Nanobody design against a Rhodobacterales PepSY domain-containing protein

Target, PepSY domain-containing protein: MLKRSVQILALATLIPVAALASSDKPSPDVEAKIRATLTEQGYEVRKVEKEDGEYEAYALKDGQKLEIYMNDKMEIIRIEED

Starting nanobody, numbered sequentially rather than by an antibody scheme: QVQLVESGGGLVQPGGSLRLSCAASGSISSIELMGWYRQAPGEQRESVASMTSTGGTYYADSVKGRFTISRDNAKNTVALQMNSLKPEDTAVYYCHAFILASGRWGNYWGQGTQVTVSS

Predicted starting complex, target first:
């Protein structure tokens, strides 16, 4: 008899949340600074994520969806079209 | 149609200096970000330095203290002063800008200018 559900549960419970959760969400303080900085520059911030020491803000500018990459010093590294 | 044109690359000895320059031309409504990327053989293109329209700067850790970005918003130009150059700085350097043109924001790239640091 196949035990597919057990294999799926083990995979799901071990990977997504505990091991690397800090890399997916910024701290509330850093997120607030990113939102304030980008709002001052005319962006409408929708979401902020953390990845490998960088922060990715999903934002709108003039109705256009953008991805803004920043560091923890509130410096814009690059901007990409979504 | 927007065009970015770089100048200032070349061959220089370790410890030397170069200044890269880039001008954006064409039907441009606004430029939010201007900067420089580089790509060494076999490597991915990386952001080196950038400056927002309000003067905010970014520098890659490998160039901090040695490279200085400057921008003239009236002339739509950006420059990169590169001091204390190392062989590891050898790459094609690309001007980059995030530009509003024809009602749409987009990323624009220059043709690239070679910087070679070698004795």
């Amino acid at each position: 008899m196949l035990k597919r559900s057990v294999q799926i549960l083990a995979l799901a419970t071990l990977i997504p949340v505990a091991a690397l959760a800090s890399s997916d969400k910024p701290s509330p303080d850093v997120e607030a600074k990113i939102r304030a900085t980008l709002t001052e520059q005319g962006y409408e911030v929708r979401k902020v994520e953390k990845e490998d020491g960088e922060y990715e803000a999903y934002a709108l500018k003039d109705g256009q969806k953008l991805e803004i990459y920043m560091n923890d010093k509130m410096e814009i590294i690059r901007i990409e079209e979504d | 149609q927007v065009q970015l044109v770089e100048s200032g690359g070349g061959l220089v000895q370790p410890g030397g200096s170069l200044r890269l320059s880039c001008a954006a031309s064409g039907s441009i409504s606004s430029i939010e970000l201007m900067g420089w990327y580089r790509q060494a053989p076999g490597e991915q293109r990386e952001s080196v330095a950038s400056m927002t329209s309000t003067g905010g700067t970014y520098y890659a850790d490998s160039v901090k203290g040695r490279f200085t970005i400057s921008r003239d918003n009236a002339k739509n130009t950006v420059a990169l002063q590169m001091n204390s150059l190392k062989p590891e700085d050898t790459a094609v350097y690309y001007c980059h800008a995030f530009i509003l043109a024809s009602g749409r924001w987009g990323n624009y790239w220059g043709q690239g200018t070679q910087v070679t640091v070698s004795s």

All structures and outcomes here are computed predictions that have not been checked by measurement.

The first variant, Y58K in the binder's CDR2, lowered predicted binding relative to the template, meaning the best design so far. Lysine still lay against target E75 and I77, as tyrosine had. However, binder L33 stopped packing on target I76, and binder S50 lost its hydrogen bond to that residue's backbone, suggesting that the swap unsettled its neighbours.

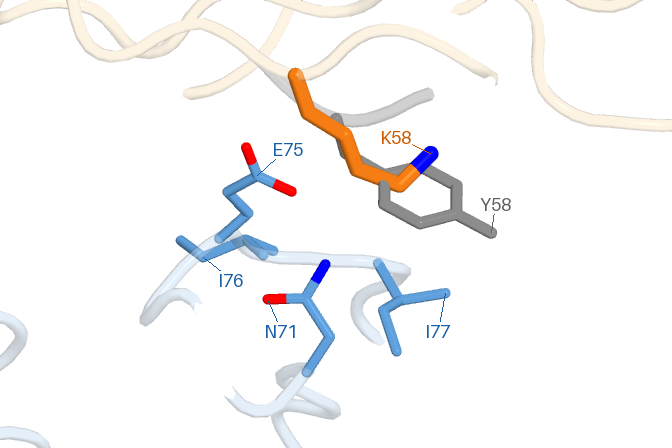
Y58K near target E75, I76 and I77, with the old side chain in gray, the new one in orange and target residues in blue. Dashes in these pictures mark polar contacts in a single prediction; the text counts only contacts that most of the models share.

Predicted affinity was essentially unaltered by Y58M, and the template stayed. Methionine kept the contact with target E75 but not I77, while binder W105 gained packing on target Q64. A flexible, uncharged chain seemed an adequate substitute for the ring.

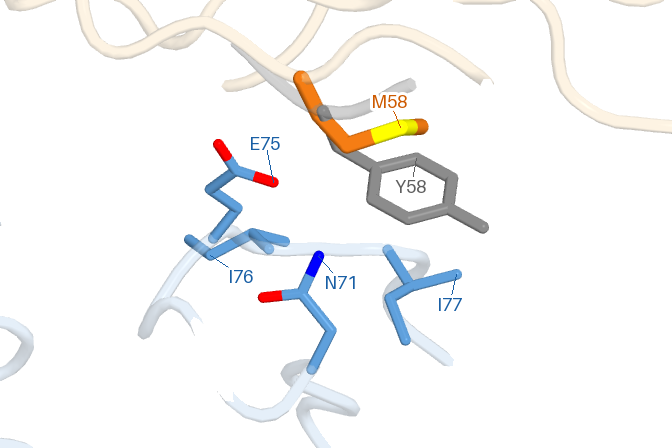
Y58M near target E75, I76 and I77.

The model said that S50A, Y58I and R104I together greatly weakened the interface. No reliable bound structure emerged. The swaps removed the serine that bonded to the target I76 backbone, the ring on target E75 and I77, and the CDR3 arginine that formed a salt bridge with target E81. Any of these could have mattered.

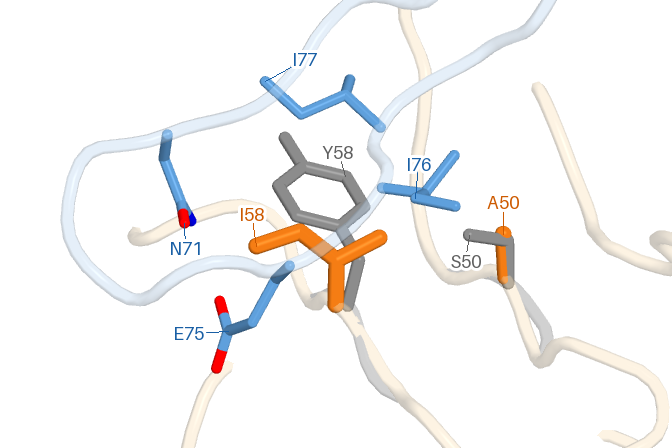
S50A and Y58I laid onto the template's pose, near target E75, I76 and I77.

With T54I in CDR2, the binder was expected to grip about as tightly as the template, which was retained. Threonine had no steady contact, whereas isoleucine reached Q41 on a target helix. Hydrophobic contact with this polar residue apparently offered little.

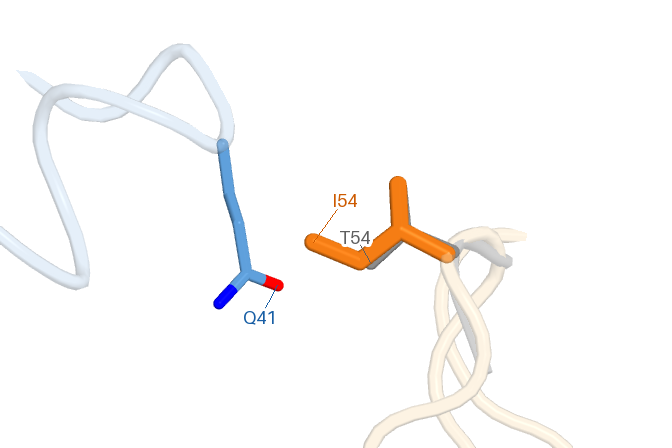
T54I beside target Q41.

The T57S variant's predicted affinity was maintained, and the template stood. Both side chains at this CDR2 position only grazed target E75, so the missing methyl group probably had little to do. Binder Y58 stopped packing on E75 at no evident cost.

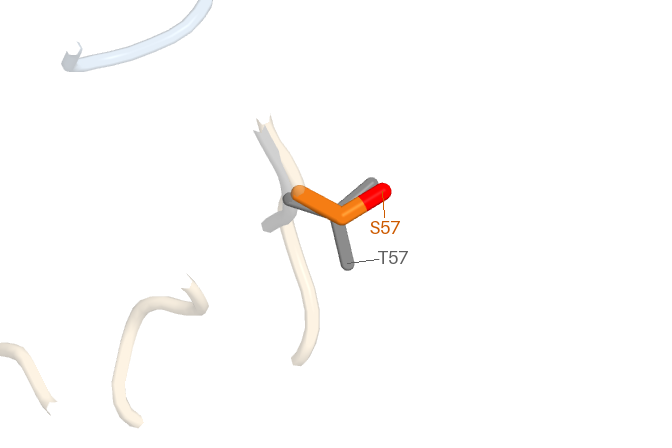
T57S, with no target residue close enough to draw.

Per the model, Y58W, F98E and N107G together severely impaired recognition. The binder could not be placed with confidence. In CDR3, F98 had rested on target L66 and I79, and N107 had bonded to the I79 backbone. A charge on that hydrophobic patch was a plausible problem, but its effect could not be separated from the loss of asparagine or the larger ring at 58.

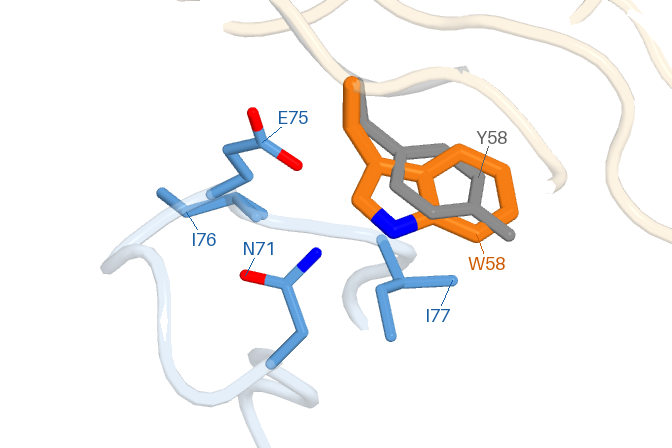
Y58W laid onto the template's pose, near target E75, I76 and I77.

E32I, in CDR1, reduced predicted binding. Glutamate had only brushed target Q41, Y43, K61 and I79, while isoleucine packed against Y43 and K61. Closer packing did not help, perhaps because a tyrosine hydroxyl and a lysine amine are better served by an acid.

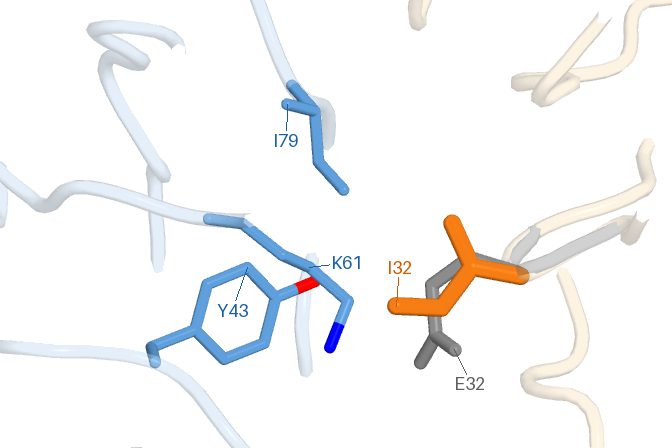
E32I near target Y43, K61 and I79, with the old binder laid onto the new pose.

Predicted affinity was badly compromised by the combination of T57D, Y58G and G106A. It gave no dependable complex. Binder T57 and G106 had been marginal contacts of target E75 and E81, respectively. Stripping away the Y58 side chain was one likely cause, although aspartate near acidic E75 or a stiffer CDR3 might have contributed.

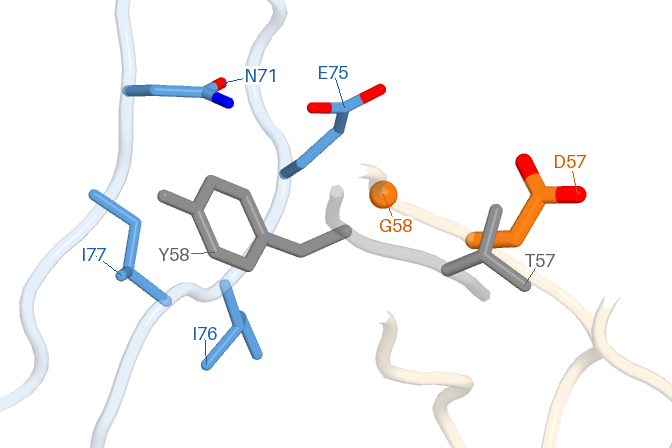
T57D and Y58G near target E75, I76 and I77.

The model said T57K left the interface about as strong, so the template was unchanged. Like threonine, lysine merely skimmed target E75, and the opposite charges formed no salt bridge.

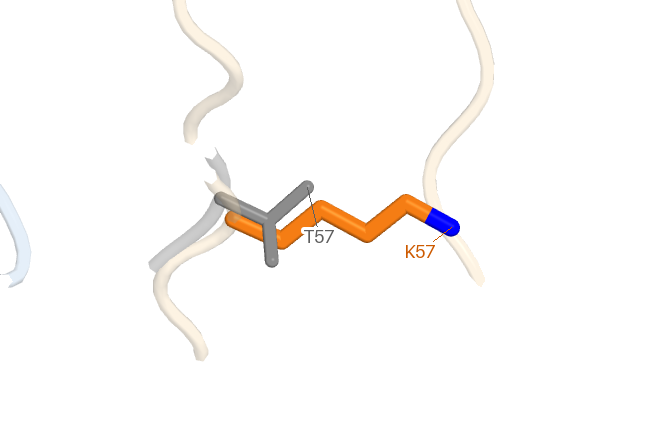
T57K, with no target residue within drawing range.

With Y58L, the binder was expected to grip far more loosely. The tyrosine had covered target E75 and I77, but the leucine variant had no trustworthy pose. Since methionine was tolerated, hydrophobicity alone seemed insufficient, and leucine's shorter, branched shape may have fitted poorly.

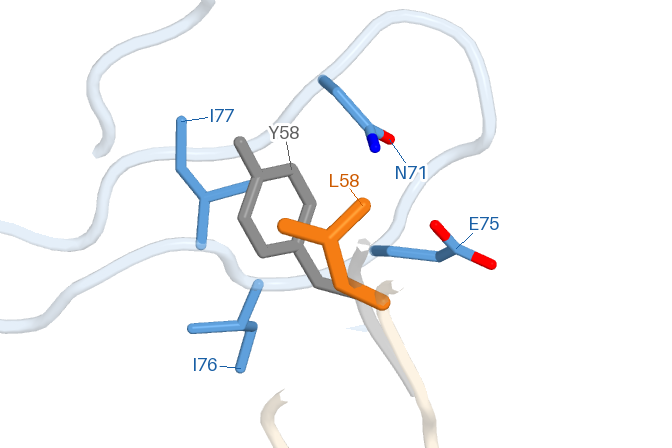
Y58L near target E75, I76 and I77.

The T57H variant's computed affinity held steady, and the template remained. Histidine also made only glancing contact with target E75. Together with serine and lysine, it suggested that this position lay at the rim, with room for varied side chains.

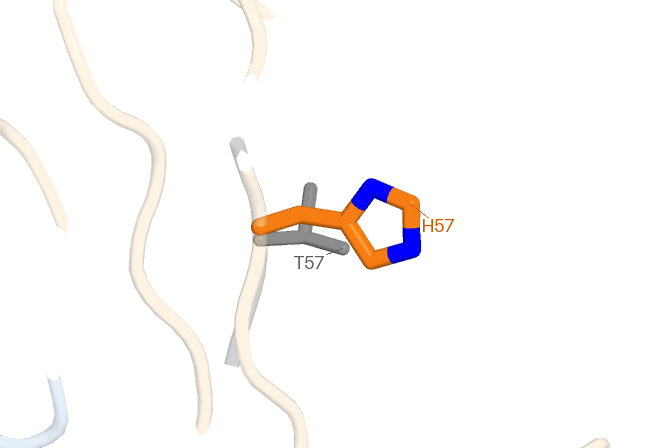
T57H, with no target residue near enough to show.

Per the model, L100F in CDR3 probably enhanced recognition, and it became the template. Leucine had scarcely reached D62 in a target loop, whereas phenylalanine packed against it. The broader ring presumably filled space at this edge, outweighing the loss of binder Y58's packing on target E75.

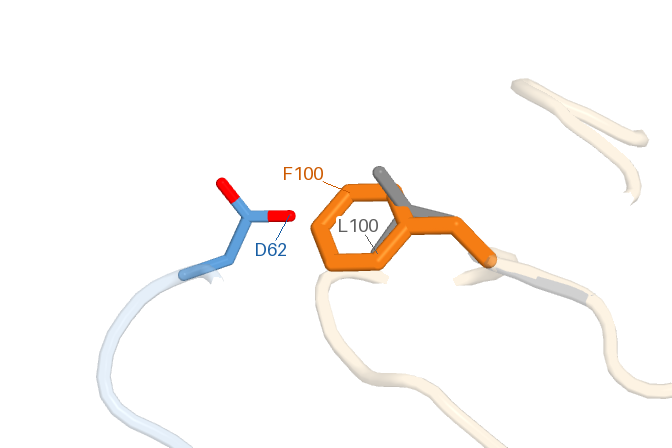
L100F beside target D62.

Together, E32D, T52S and R104F sharply lowered predicted binding. No credible docked arrangement remained. The swaps shortened the acid near target Y43, trimmed the CDR2 threonine that packed on target I76, and removed the charge paired with target E81. Their separate costs were unknown.

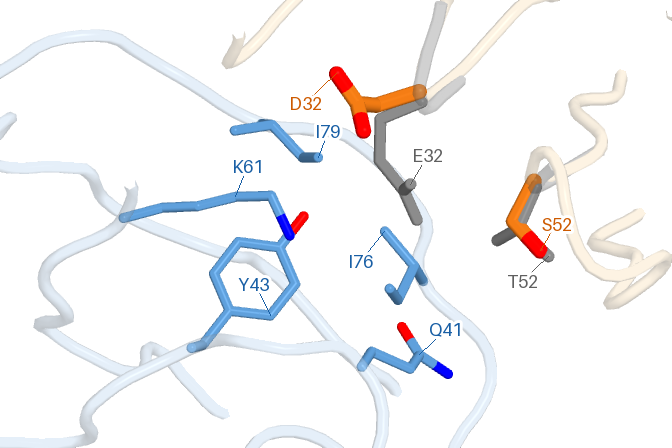
E32D and T52S laid onto the template's pose, near target Y43, K61 and I76.

Predicted affinity improved with W105G in CDR3, which was carried into the template. Tryptophan had packed on target K61 and Q64 and hydrogen-bonded to D62. Glycine kept only the main-chain bond to target Q64, which needs no side chain. Meanwhile binder E32 gained a hydrogen bond to target Y43, along with packing and a salt bridge to K61. The bulky indole may have been obstructing that pairing.

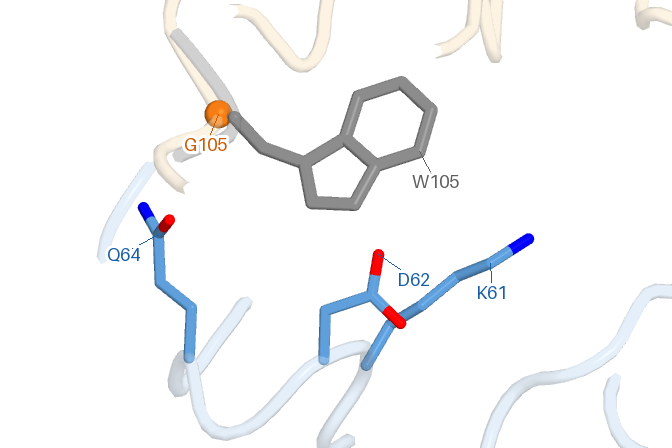
W105G near target K61, D62 and Q64.

The model said L33V in CDR1 weakened the interface greatly. Leucine had spanned target I76, R78 and I79, but valine reached only I79, and neighbouring binder E32 lost its packing on target K61. Valine, one carbon smaller, was apparently too short to cover this stretch.

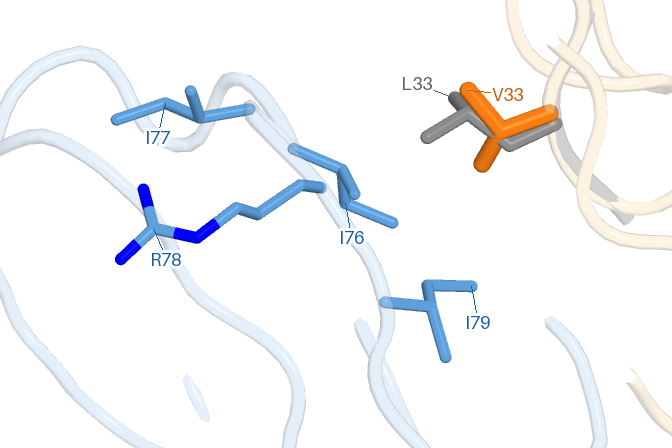
L33V near target I76, I77, R78 and I79.

With T54N, T57A and N107T, the binder was expected to grip more tightly, and all three swaps entered the template. Binder positions 54 and 57 still only grazed target Q41 and E75. T107 gave up asparagine's hydrogen bonds to target E80 and the I79 backbone, while binder S50 gained one to the target I77 backbone. These contacts did not clearly explain the gain, and no single swap could be credited.

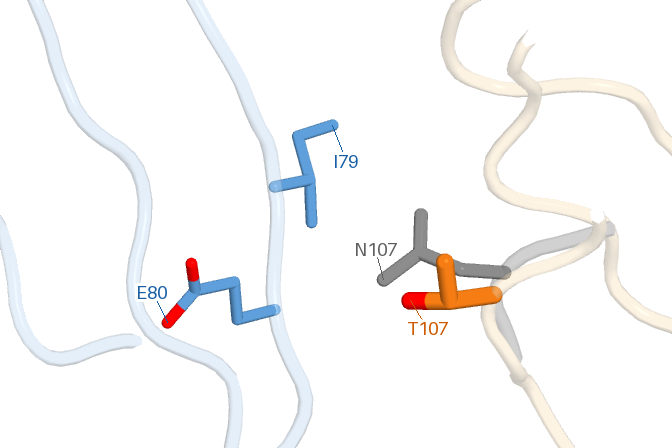
N107T near target I79 and E80.

The predicted affinity of the L33V, A57N and Y58I variant decreased steeply. The binder shifted: V33 met target I77 instead of I76, R78 and I79, N57 had no steady contact, and I58 kept I77 but lost E75. Binder E32 traded its salt bridge with target K61 for packing on I79, and binder S50 lost its bond to the target I77 backbone. L33V had been very costly alone and might have accounted for much of this.

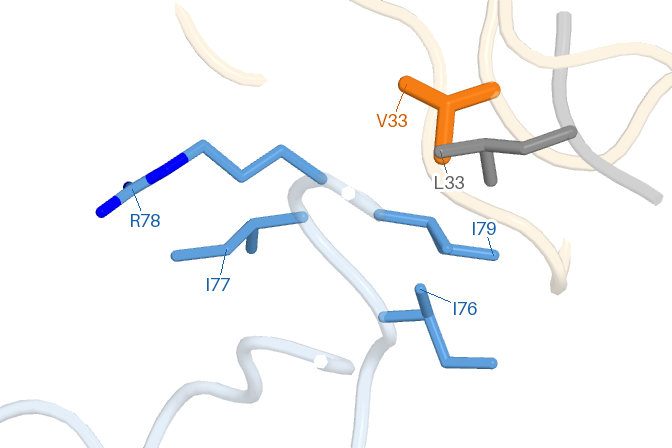
L33V in the combined variant, near target I76, I77, R78 and I79.

Per the model, G106K in CDR3 probably left recognition intact, and it was not adopted. Lysine packed on target E81, which glycine had only brushed, and binder N54 settled against target Q41. No new salt bridge formed, perhaps because binder R104 already paired with E81.

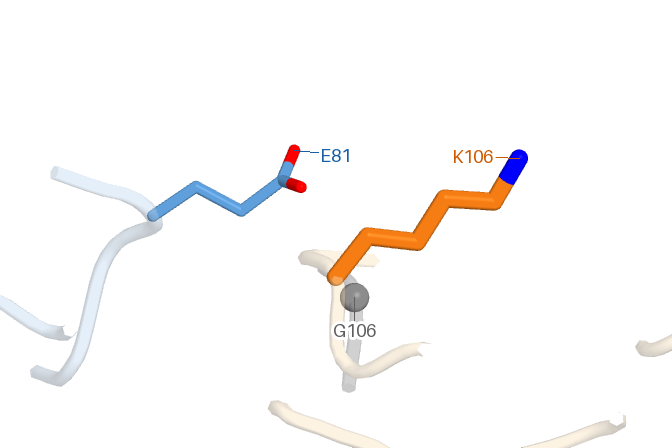
G106K beside target E81.

The best design overall carried T54N, T57A, L100F, W105G and N107T. It had a confidently modelled interface and was predicted to bind far better than the starting nanobody.

Final sequence: QVQLVESGGGLVQPGGSLRLSCAASGSISSIELMGWYRQAPGEQRESVASMTSNGGAYYADSVKGRFTISRDNAKNTVALQMNSLKPEDTAVYYCHAFIFASGRGGTYWGQGTQVTVSS

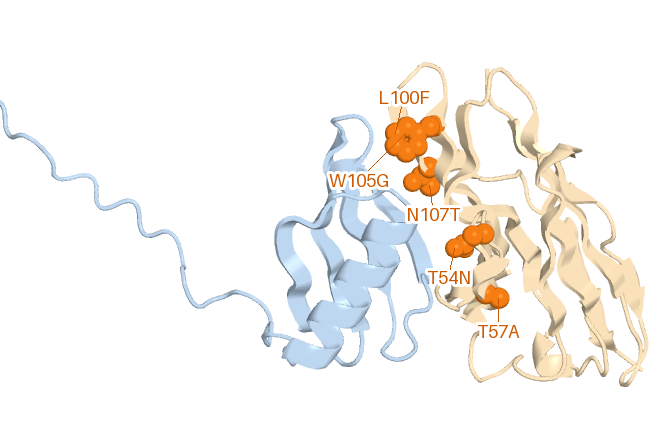
The final complex, with the target in pale blue, the binder in pale orange and side chains that differ from the start as orange spheres.

The predictions favored hydrophobic side chains of the right shape along the target's I76 to E81 stretch. Binder L33 needed its full length to cover I76, R78 and I79, and position 58 suited tyrosine or methionine beside target E75. Binder F98 lay on target L66 and I79 to E81, T52 on I76, and S50 bonded to the I77 backbone, although none of these was swapped alone.

Around that core, the predictions favored an acid at binder 32 for target Y43 and K61, an aromatic ring at 100, which ended up on target K61, and glycine rather than tryptophan at 105, whose backbone bonded to target Q64. Binder R104 supplied a positive partner for target E81, but was likewise only swapped in combinations. Binder positions 54, 57 and 106 tolerated the single swaps tried. The changes to avoid were valine at 33, isoleucine at 32, lysine or leucine at 58, and replacing several core contacts at once.